Designing a minibinder against a ribonuclease P protein

A surface rich in arginine and lysine poses a chemical problem: its charged groups are well served by water, so a binder must repay the cost of displacing that water. The target here, the ribonuclease P protein component from Verrucomicrobiota, presents such a surface.

Target sequence: MERPLPERLTTRLKPAQPLRLTHRQRILRSAEFAHLKETGQRKVRGCLIANWQLKPSAKISRLGVITSKRIGKAHDRNRARRLLRESFRHLQHALVTPVDIILIARKSILNKRQPEVALDLIRILKEHSMLEGEEK

Starting minibinder, 92 residues: QNYIIEQTFEYDGYEVDGELFVEVSGDVTLEEAIEDARDQLKDVMEEAIGMLAFALGVDDDPELRQEIRNQIEEQYRDAVEIIYELLEALNQ

Backbone model:
Amino acid sequence: MERPLPERLTTRLKPAQPLRLTHRQRILRSAEFAHLKETGQRKVRGCLIANWQLKPSAKISRLGVITSKRIGKAHDRNRARRLLRESFRHLQHALVTPVDIILIARKSILNKRQPEVALDLIRILKEHSMLEGEEK
Amino acid sequence: QNYIIEQTFEYDGYEVDGELFVEVSGDVTLEEAIEDARDQLKDVMEEAIGMLAFALGVDDDPELRQEIRNQIEEQYRDAVEIIYELLEALNQ
């Protein structure tokens, strides 16, 4: 191929990666969002805000991520959402119960690397007994 | 070959994104790949509308929720055009 794809097309394209969240891990109904807001839990920890509801009858967890334009430039906002998704992707298999969870980036996320963001999420999950405990 | 296409939706200062999973292979025609991507993008759009309404605190306001939908559907239509171009380029 003599000419590469235009940059506007390639900025959206990524190779598939293992352990990625699937399209079925989306919250799709307005009633589900309303239920999460009315009856779910909310916690602010470090660089993120989590809103979640345990879904013991579900087969899989579902994740949403939100950024405000006020946290930074487009590149920064894209990175923030990526950090949030990666943190949950790694932790979801350790959850004792499937969850519906919305993660919202705070501005301080721009100064953090992946392990630091994951730690803030771990703190919330552990504080609410959502992660598998140690073996006996 | 498998690819991920990222799409970002925006309303009133909030952004959400979603991912589409696309297969480009000899077993799938270009038309089939486009239709599958469009269907996935509709799911991403519905998620985005709900997420934006949640962020704005208007989950229970049908009129404001419809306004969000109208704007997000415009962004969806723009994204469909970009996805078509991308899939065409990958199919060669």
């Amino acid at each position: 191929m003599e000419r590469p794809l235009p940059e506007r097309l390639t900025t959206r394209l990524k190779p598939a990666q293992p352990l990625r969240l699937t399209h079925r891990q989306r919250i799709l109904r307005s009633a589900e969002f309303a239920h999460l807001k009315e009856t779910g839990q909310r916690k602010v920890r470090g660089c993120l805000i989590a809103n979640w509801q345990l879904k013991p009858s579900a087969k899989i967890s579902r994740l949403g991520v939100i950024t405000s334009k006020r946290i930074g430039k487009a590149h920064d906002r894209n990175r923030a959402r990526r950090l949030l998704r990666e943190s949950f992707r790694h932790l979801q298999h350790a959850l004792v119960t499937p969850v519906d969870i919305i993660l919202i980036a705070r501005k301080s996320i721009l100064n953090k690397r992946q392990p630091e963001v994951a730690l803030d999420l771990i703190r919330i999950l552990k504080e609410h007994s959502m992660l598998e405990g140690e073996e006996k | 070959q498998n690819y991920i296409i990222e799409q970002t939706f925006e309303y009133d200062g909030y952004e959400v994104d979603g991912e589409l999973f696309v297969e480009v292979s000899g077993d799938v025609t270009l038309e089939e790949a486009i239709e599958d991507a469009r269907d996935q993008l509709k799911d991403v759009m519905e998620e985005a509308i709900g997420m934006l309404a949640f962020a704005l605190g208007v989950d229970d306001d049908p009129e404001l929720r419809q306004e969000i939908r109208n704007q997000i559907e415009e962004q969806y239509r723009d994204a469909v055009e970009i996805i078509y171009e991308l899939l065409e380029a990958l199919n060669q």

All structures and effects described here are predicted, and none rests on a binding measurement. Each step makes one edit to the incumbent, the best design so far.

Q: What does E47Q, in the binder's first helix, do to the starting design?

A: It is predicted to boost binding greatly and becomes the incumbent. The starting design has no reliable placement, whereas Q47 lies against target R26 and I27 and hydrogen-bonds to the backbone of target I27 and L63. An amide can donate hydrogen bonds that a carboxylate cannot, which probably explains the gain.

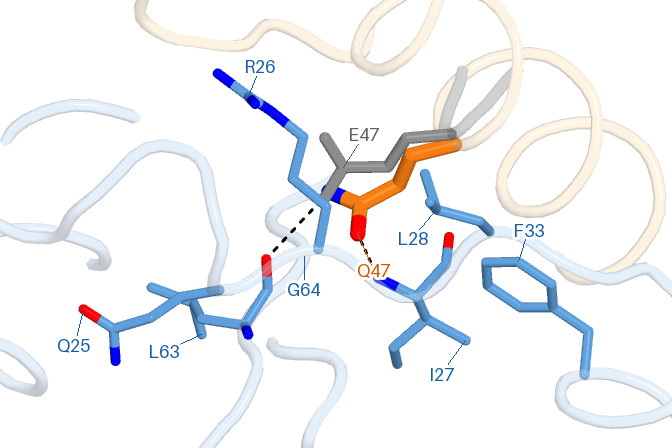
E47Q, with the old side chain gray, the new one orange, and target residues including R26, I27 and L63 blue. Only one of the repeated predictions is pictured each time, with dashes for its possible hydrogen bonds; only those that persist from model to model count as bonds in the text.

Q: How does A89Y, near the end of the second helix, fare?

A: It comes out ahead in the prediction and is kept. Alanine makes no consistent contact, while tyrosine reaches target L5, plausibly covering nonpolar surface. Other contacts shift too, with binder Q7 and I82 engaging target R12.

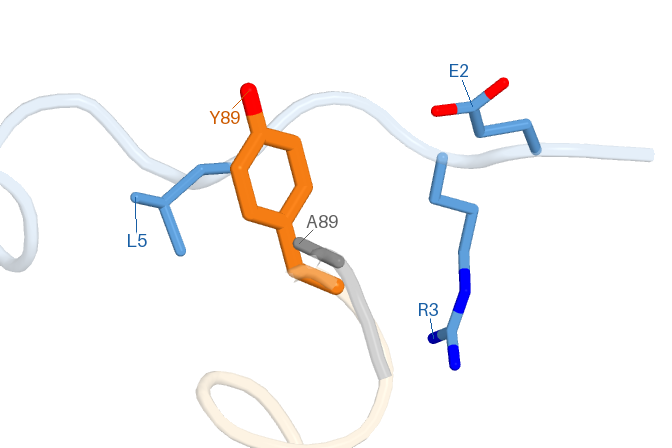
A89Y beside target E2, R3 and L5.

Q: What follows from G57N in a binder loop?

A: Predicted binding is about the same, so the incumbent stays. Glycine only grazes target K37, and asparagine hydrogen-bonds to it. That bond may merely replace one with water.

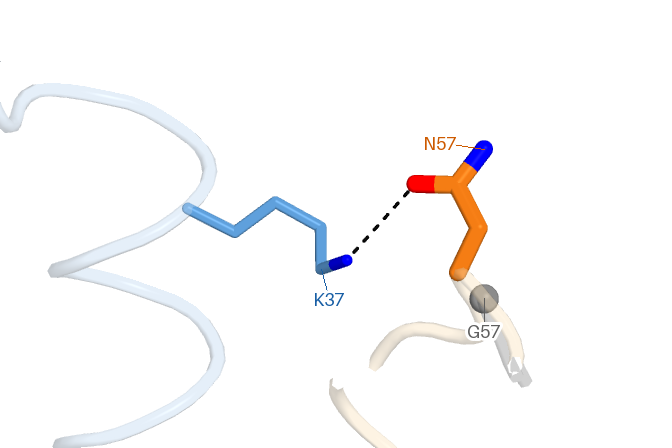
G57N beside target K37.

Q: What is the effect of E15A in the second strand?

A: The edit is predicted to diminish binding sharply and is dropped. Backbone pairing with target T67 survives, but the glutamate's salt bridges to target R77 and R81 vanish, along with its packing. Binder E10 picks up a bridge to R77, apparently too little to compensate.

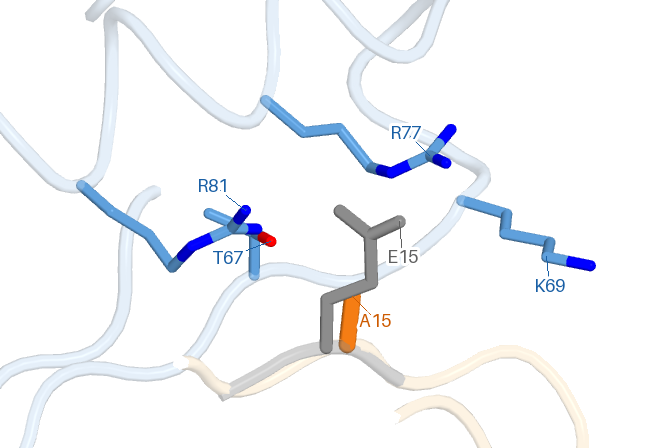
E15A with target T67, K69, R77 and R81.

Q: Where does L86Y, in the second helix, leave the design?

A: It finishes about level in the prediction, and leucine stays. Leucine already touches target L9, and tyrosine adds target L5 and L13. However, binder L90 loses its contact with L13, so the larger ring may mostly redistribute packing.

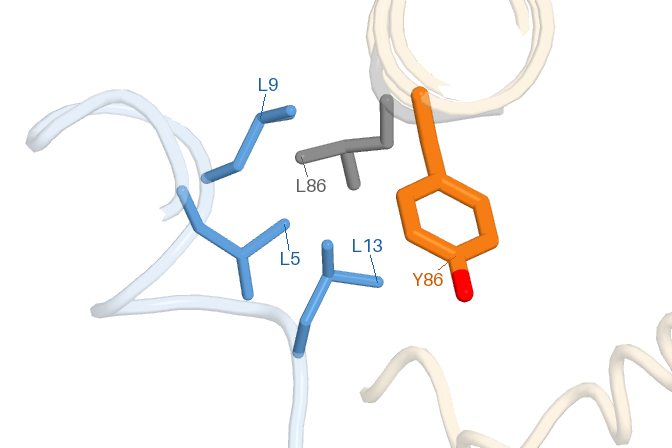
L86Y with target L5, L9 and L13.

Q: How does Q47M, in the first helix, compare with the incumbent?

A: It comes out far behind in the prediction, so glutamine remains. The binder no longer has a dependable position on the target. Methionine is neutral and similar in size but cannot make glutamine's bonds to the target backbone, suggesting that E47Q does more than remove a charge.

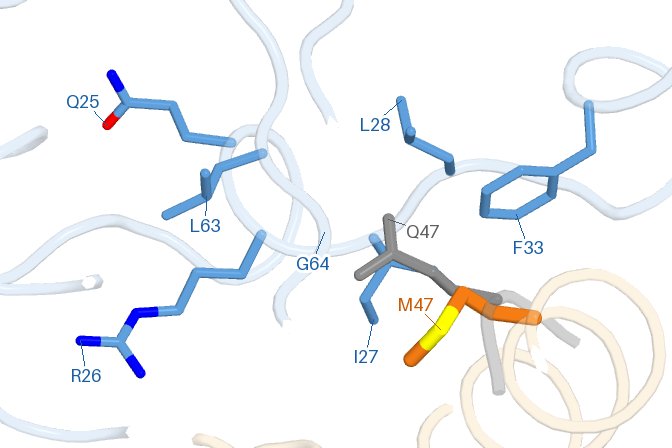
Q47M near target R26, I27 and L63.

Q: What happens with A55V in the first helix?

A: Valine is predicted to boost binding and joins the incumbent. Alanine scarcely reaches target I66, while valine rests against it, probably improving the nonpolar fit. Binder E6 also gains a salt bridge to target R85.

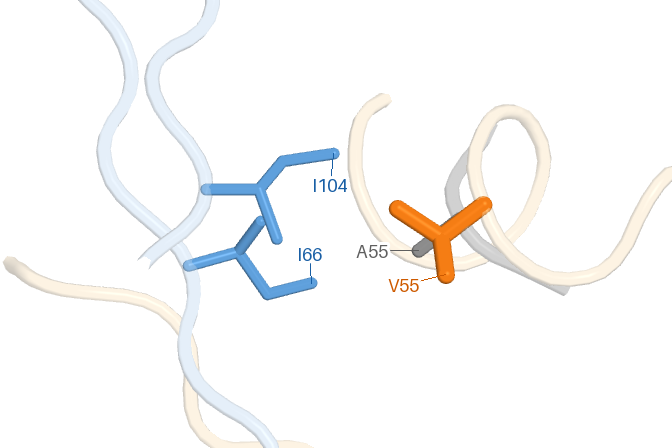
A55V beside target I66 and I104.

Q: What does D17E, in the loop after the second strand, do?

A: The prediction puts it far behind, and aspartate is retained. D17 forms salt bridges with target R81 and R85, but glutamate keeps only the first, and binder E6 loses its bridge to R85 as well. With charge unchanged, the extra methylene seems to misplace the carboxylate.

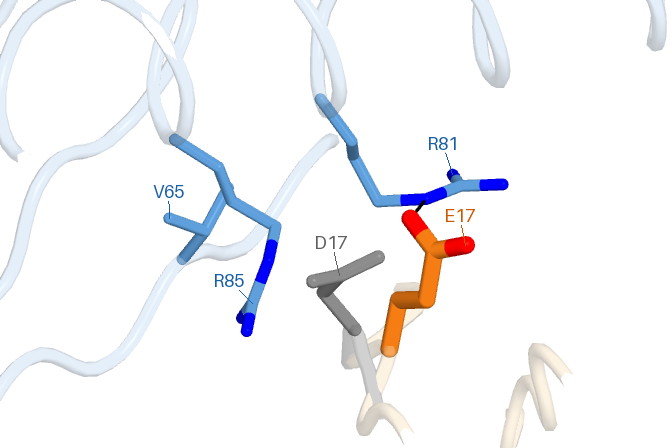
D17E with target V65, R81 and R85.

Q: How does the design respond to F54S in the first helix?

A: Predicted binding diminishes greatly, and the edit is discarded. Phenylalanine nestles among target L36, K37, N51 and I102; with serine, the binder cannot be placed with confidence. The ring appears to be an anchor that a small polar group cannot replace.

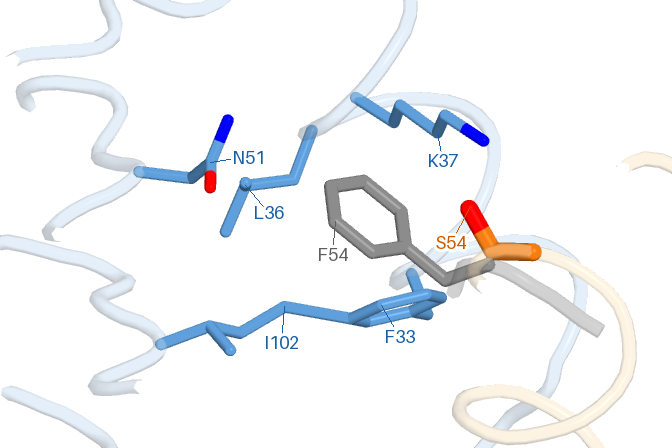
F54S among target F33, L36, K37, N51 and I102.

Q: What comes of E15W in the second strand?

A: This step comes out far behind in the prediction, leaving glutamate in place. Tryptophan keeps the backbone bond to target T67 and lies against target R77, but both salt bridges are lost. Since small and large neutral residues both fall behind, charge is the likely requirement.

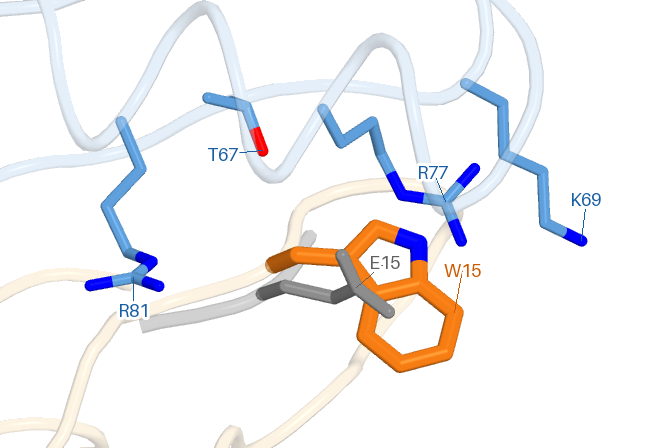
E15W with target T67, K69, R77 and R81.

Q: How does I5M, in the first strand, fare?

A: The prediction hardly moves, and the incumbent stands. Isoleucine brushes target R12 and L13, and methionine only R12, so neither seems to contribute much. Binder F21 also loses contact with target L21, T22 and H23, at no evident cost.

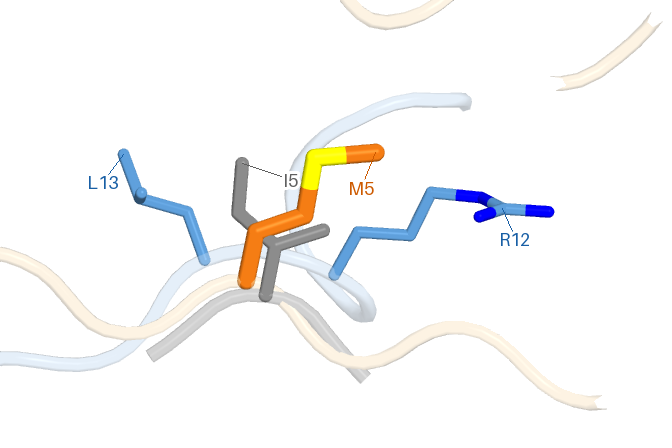
I5M beside target R12 and L13.

Q: What is the effect of V16A in the binder's second strand?

A: It comes out ahead in the prediction and is carried forward. Valine sits against target I66, whereas alanine just skims target V65, so the local contacts do not explain the gain. The smaller residue may let neighbors settle, as binder E15 gains a hydrogen bond to target T67 and binder T8 meets target R81.

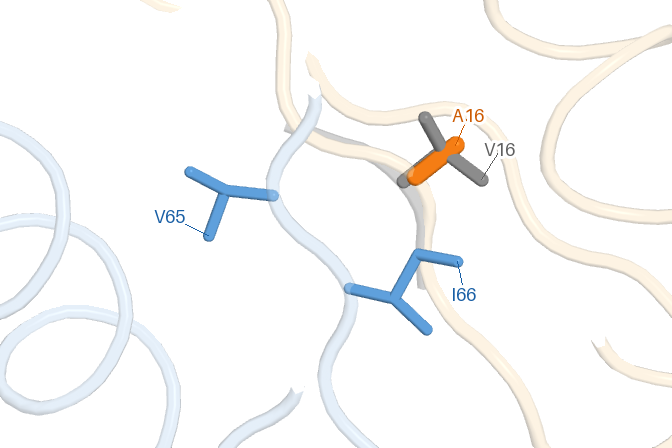
V16A beside target V65 and I66.

Q: What follows from E10D in the first strand?

A: Predicted binding is essentially unchanged, and the edit is not kept. Either acid forms a salt bridge with target K69, whose flexible side chain may accommodate both lengths.

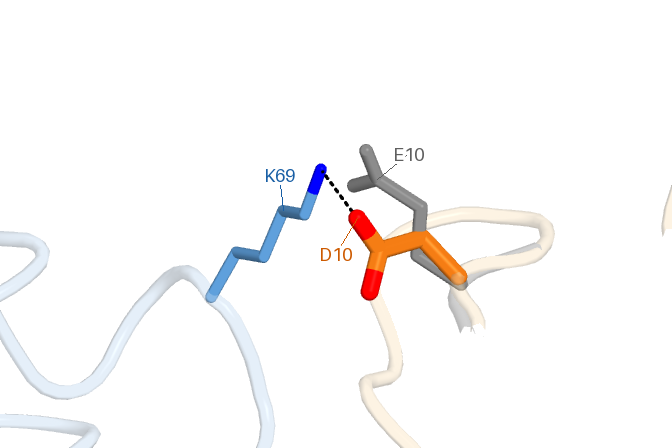
E10D beside target K69.

Q: Where does F21I, in the third strand, leave the design?

A: It roughly ties with the incumbent in the prediction, so phenylalanine stays. The ring spans target R20 through H23, while isoleucine touches only R20 and T22. Either the lost contacts matter little, or new ones from the binder's second helix offset them.

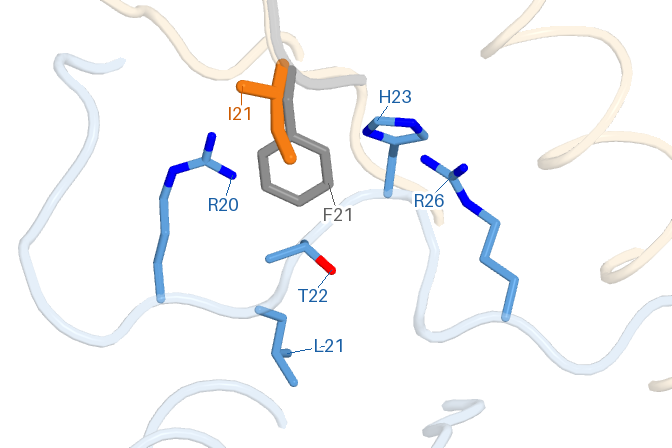
F21I with target R20, L21, T22 and H23.

Q: What happens with D59Q in a binder loop?

A: No clear change in binding is predicted, and aspartate remains. It lightly touches target F33 and K37, and glutamine is just as loosely placed by target F33 and A34. The position seems too peripheral for its charge to count.

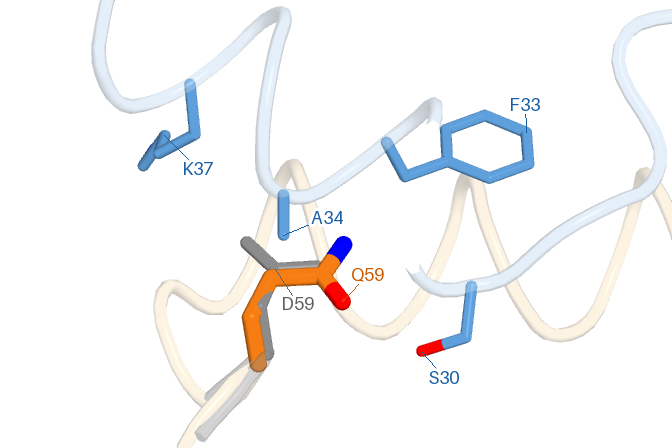
D59Q near target F33, A34 and K37.

Q: How does I82D, in the second helix, compare with the incumbent?

A: The two come out about even in the prediction, and isoleucine is retained. It leans on target R12, whereas aspartate forms salt bridges with target R8 and R12 and touches target L9. The cost of stripping water from these charges may cancel the benefit.

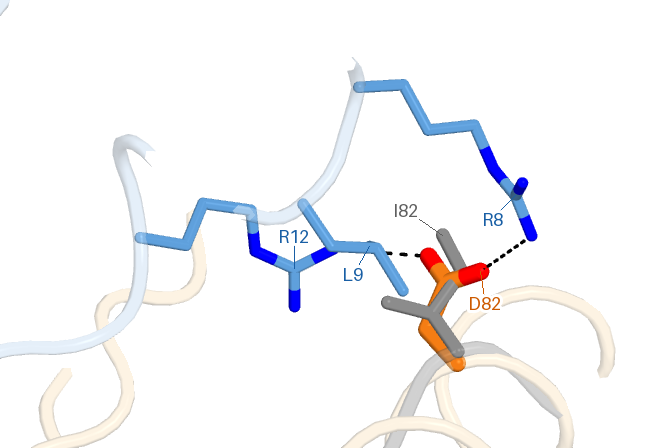
I82D with target R8, L9 and R12.

The best design overall carries V16A/E47Q/A55V/A89Y. It comes out far ahead of the start in the prediction, with a confidently modelled interface.

Final sequence: QNYIIEQTFEYDGYEADGELFVEVSGDVTLEEAIEDARDQLKDVMEQAIGMLAFVLGVDDDPELRQEIRNQIEEQYRDAVEIIYELLEYLNQ

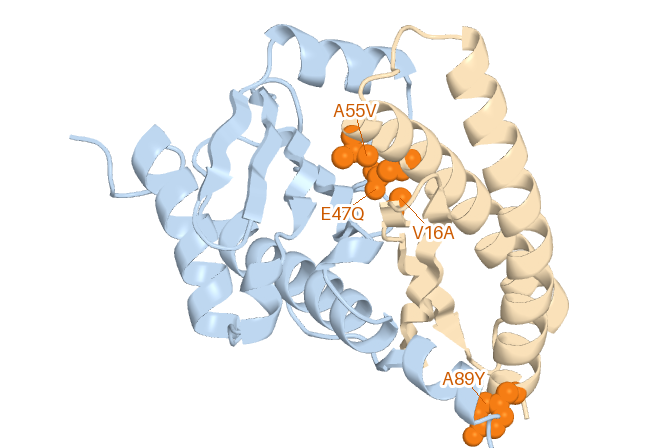
The final complex, with the target pale blue, the binder pale orange and the side chains that differ from the start as orange spheres.

The predictions favor a binder that pairs its backbone with the target's around R12 to A16 and V65 to K69, supported by a few exacting side chains. Binder position 47 calls for glutamine's amide to bond with the target backbone, and position 54 for a large nonpolar group such as phenylalanine. Binder E15 and D17 supply acids for target R77, R81 and R85. The predictions also prefer valine at binder position 55, tyrosine at 89 and the small alanine at 16.

They argue against losing the amide at 47, neutralizing 15, lengthening the acid at 17 or making 54 small and polar. The edits tried at binder positions 5, 10, 21, 57, 59, 82 and 86 make little predicted difference, even when they add a hydrogen bond or salt bridge.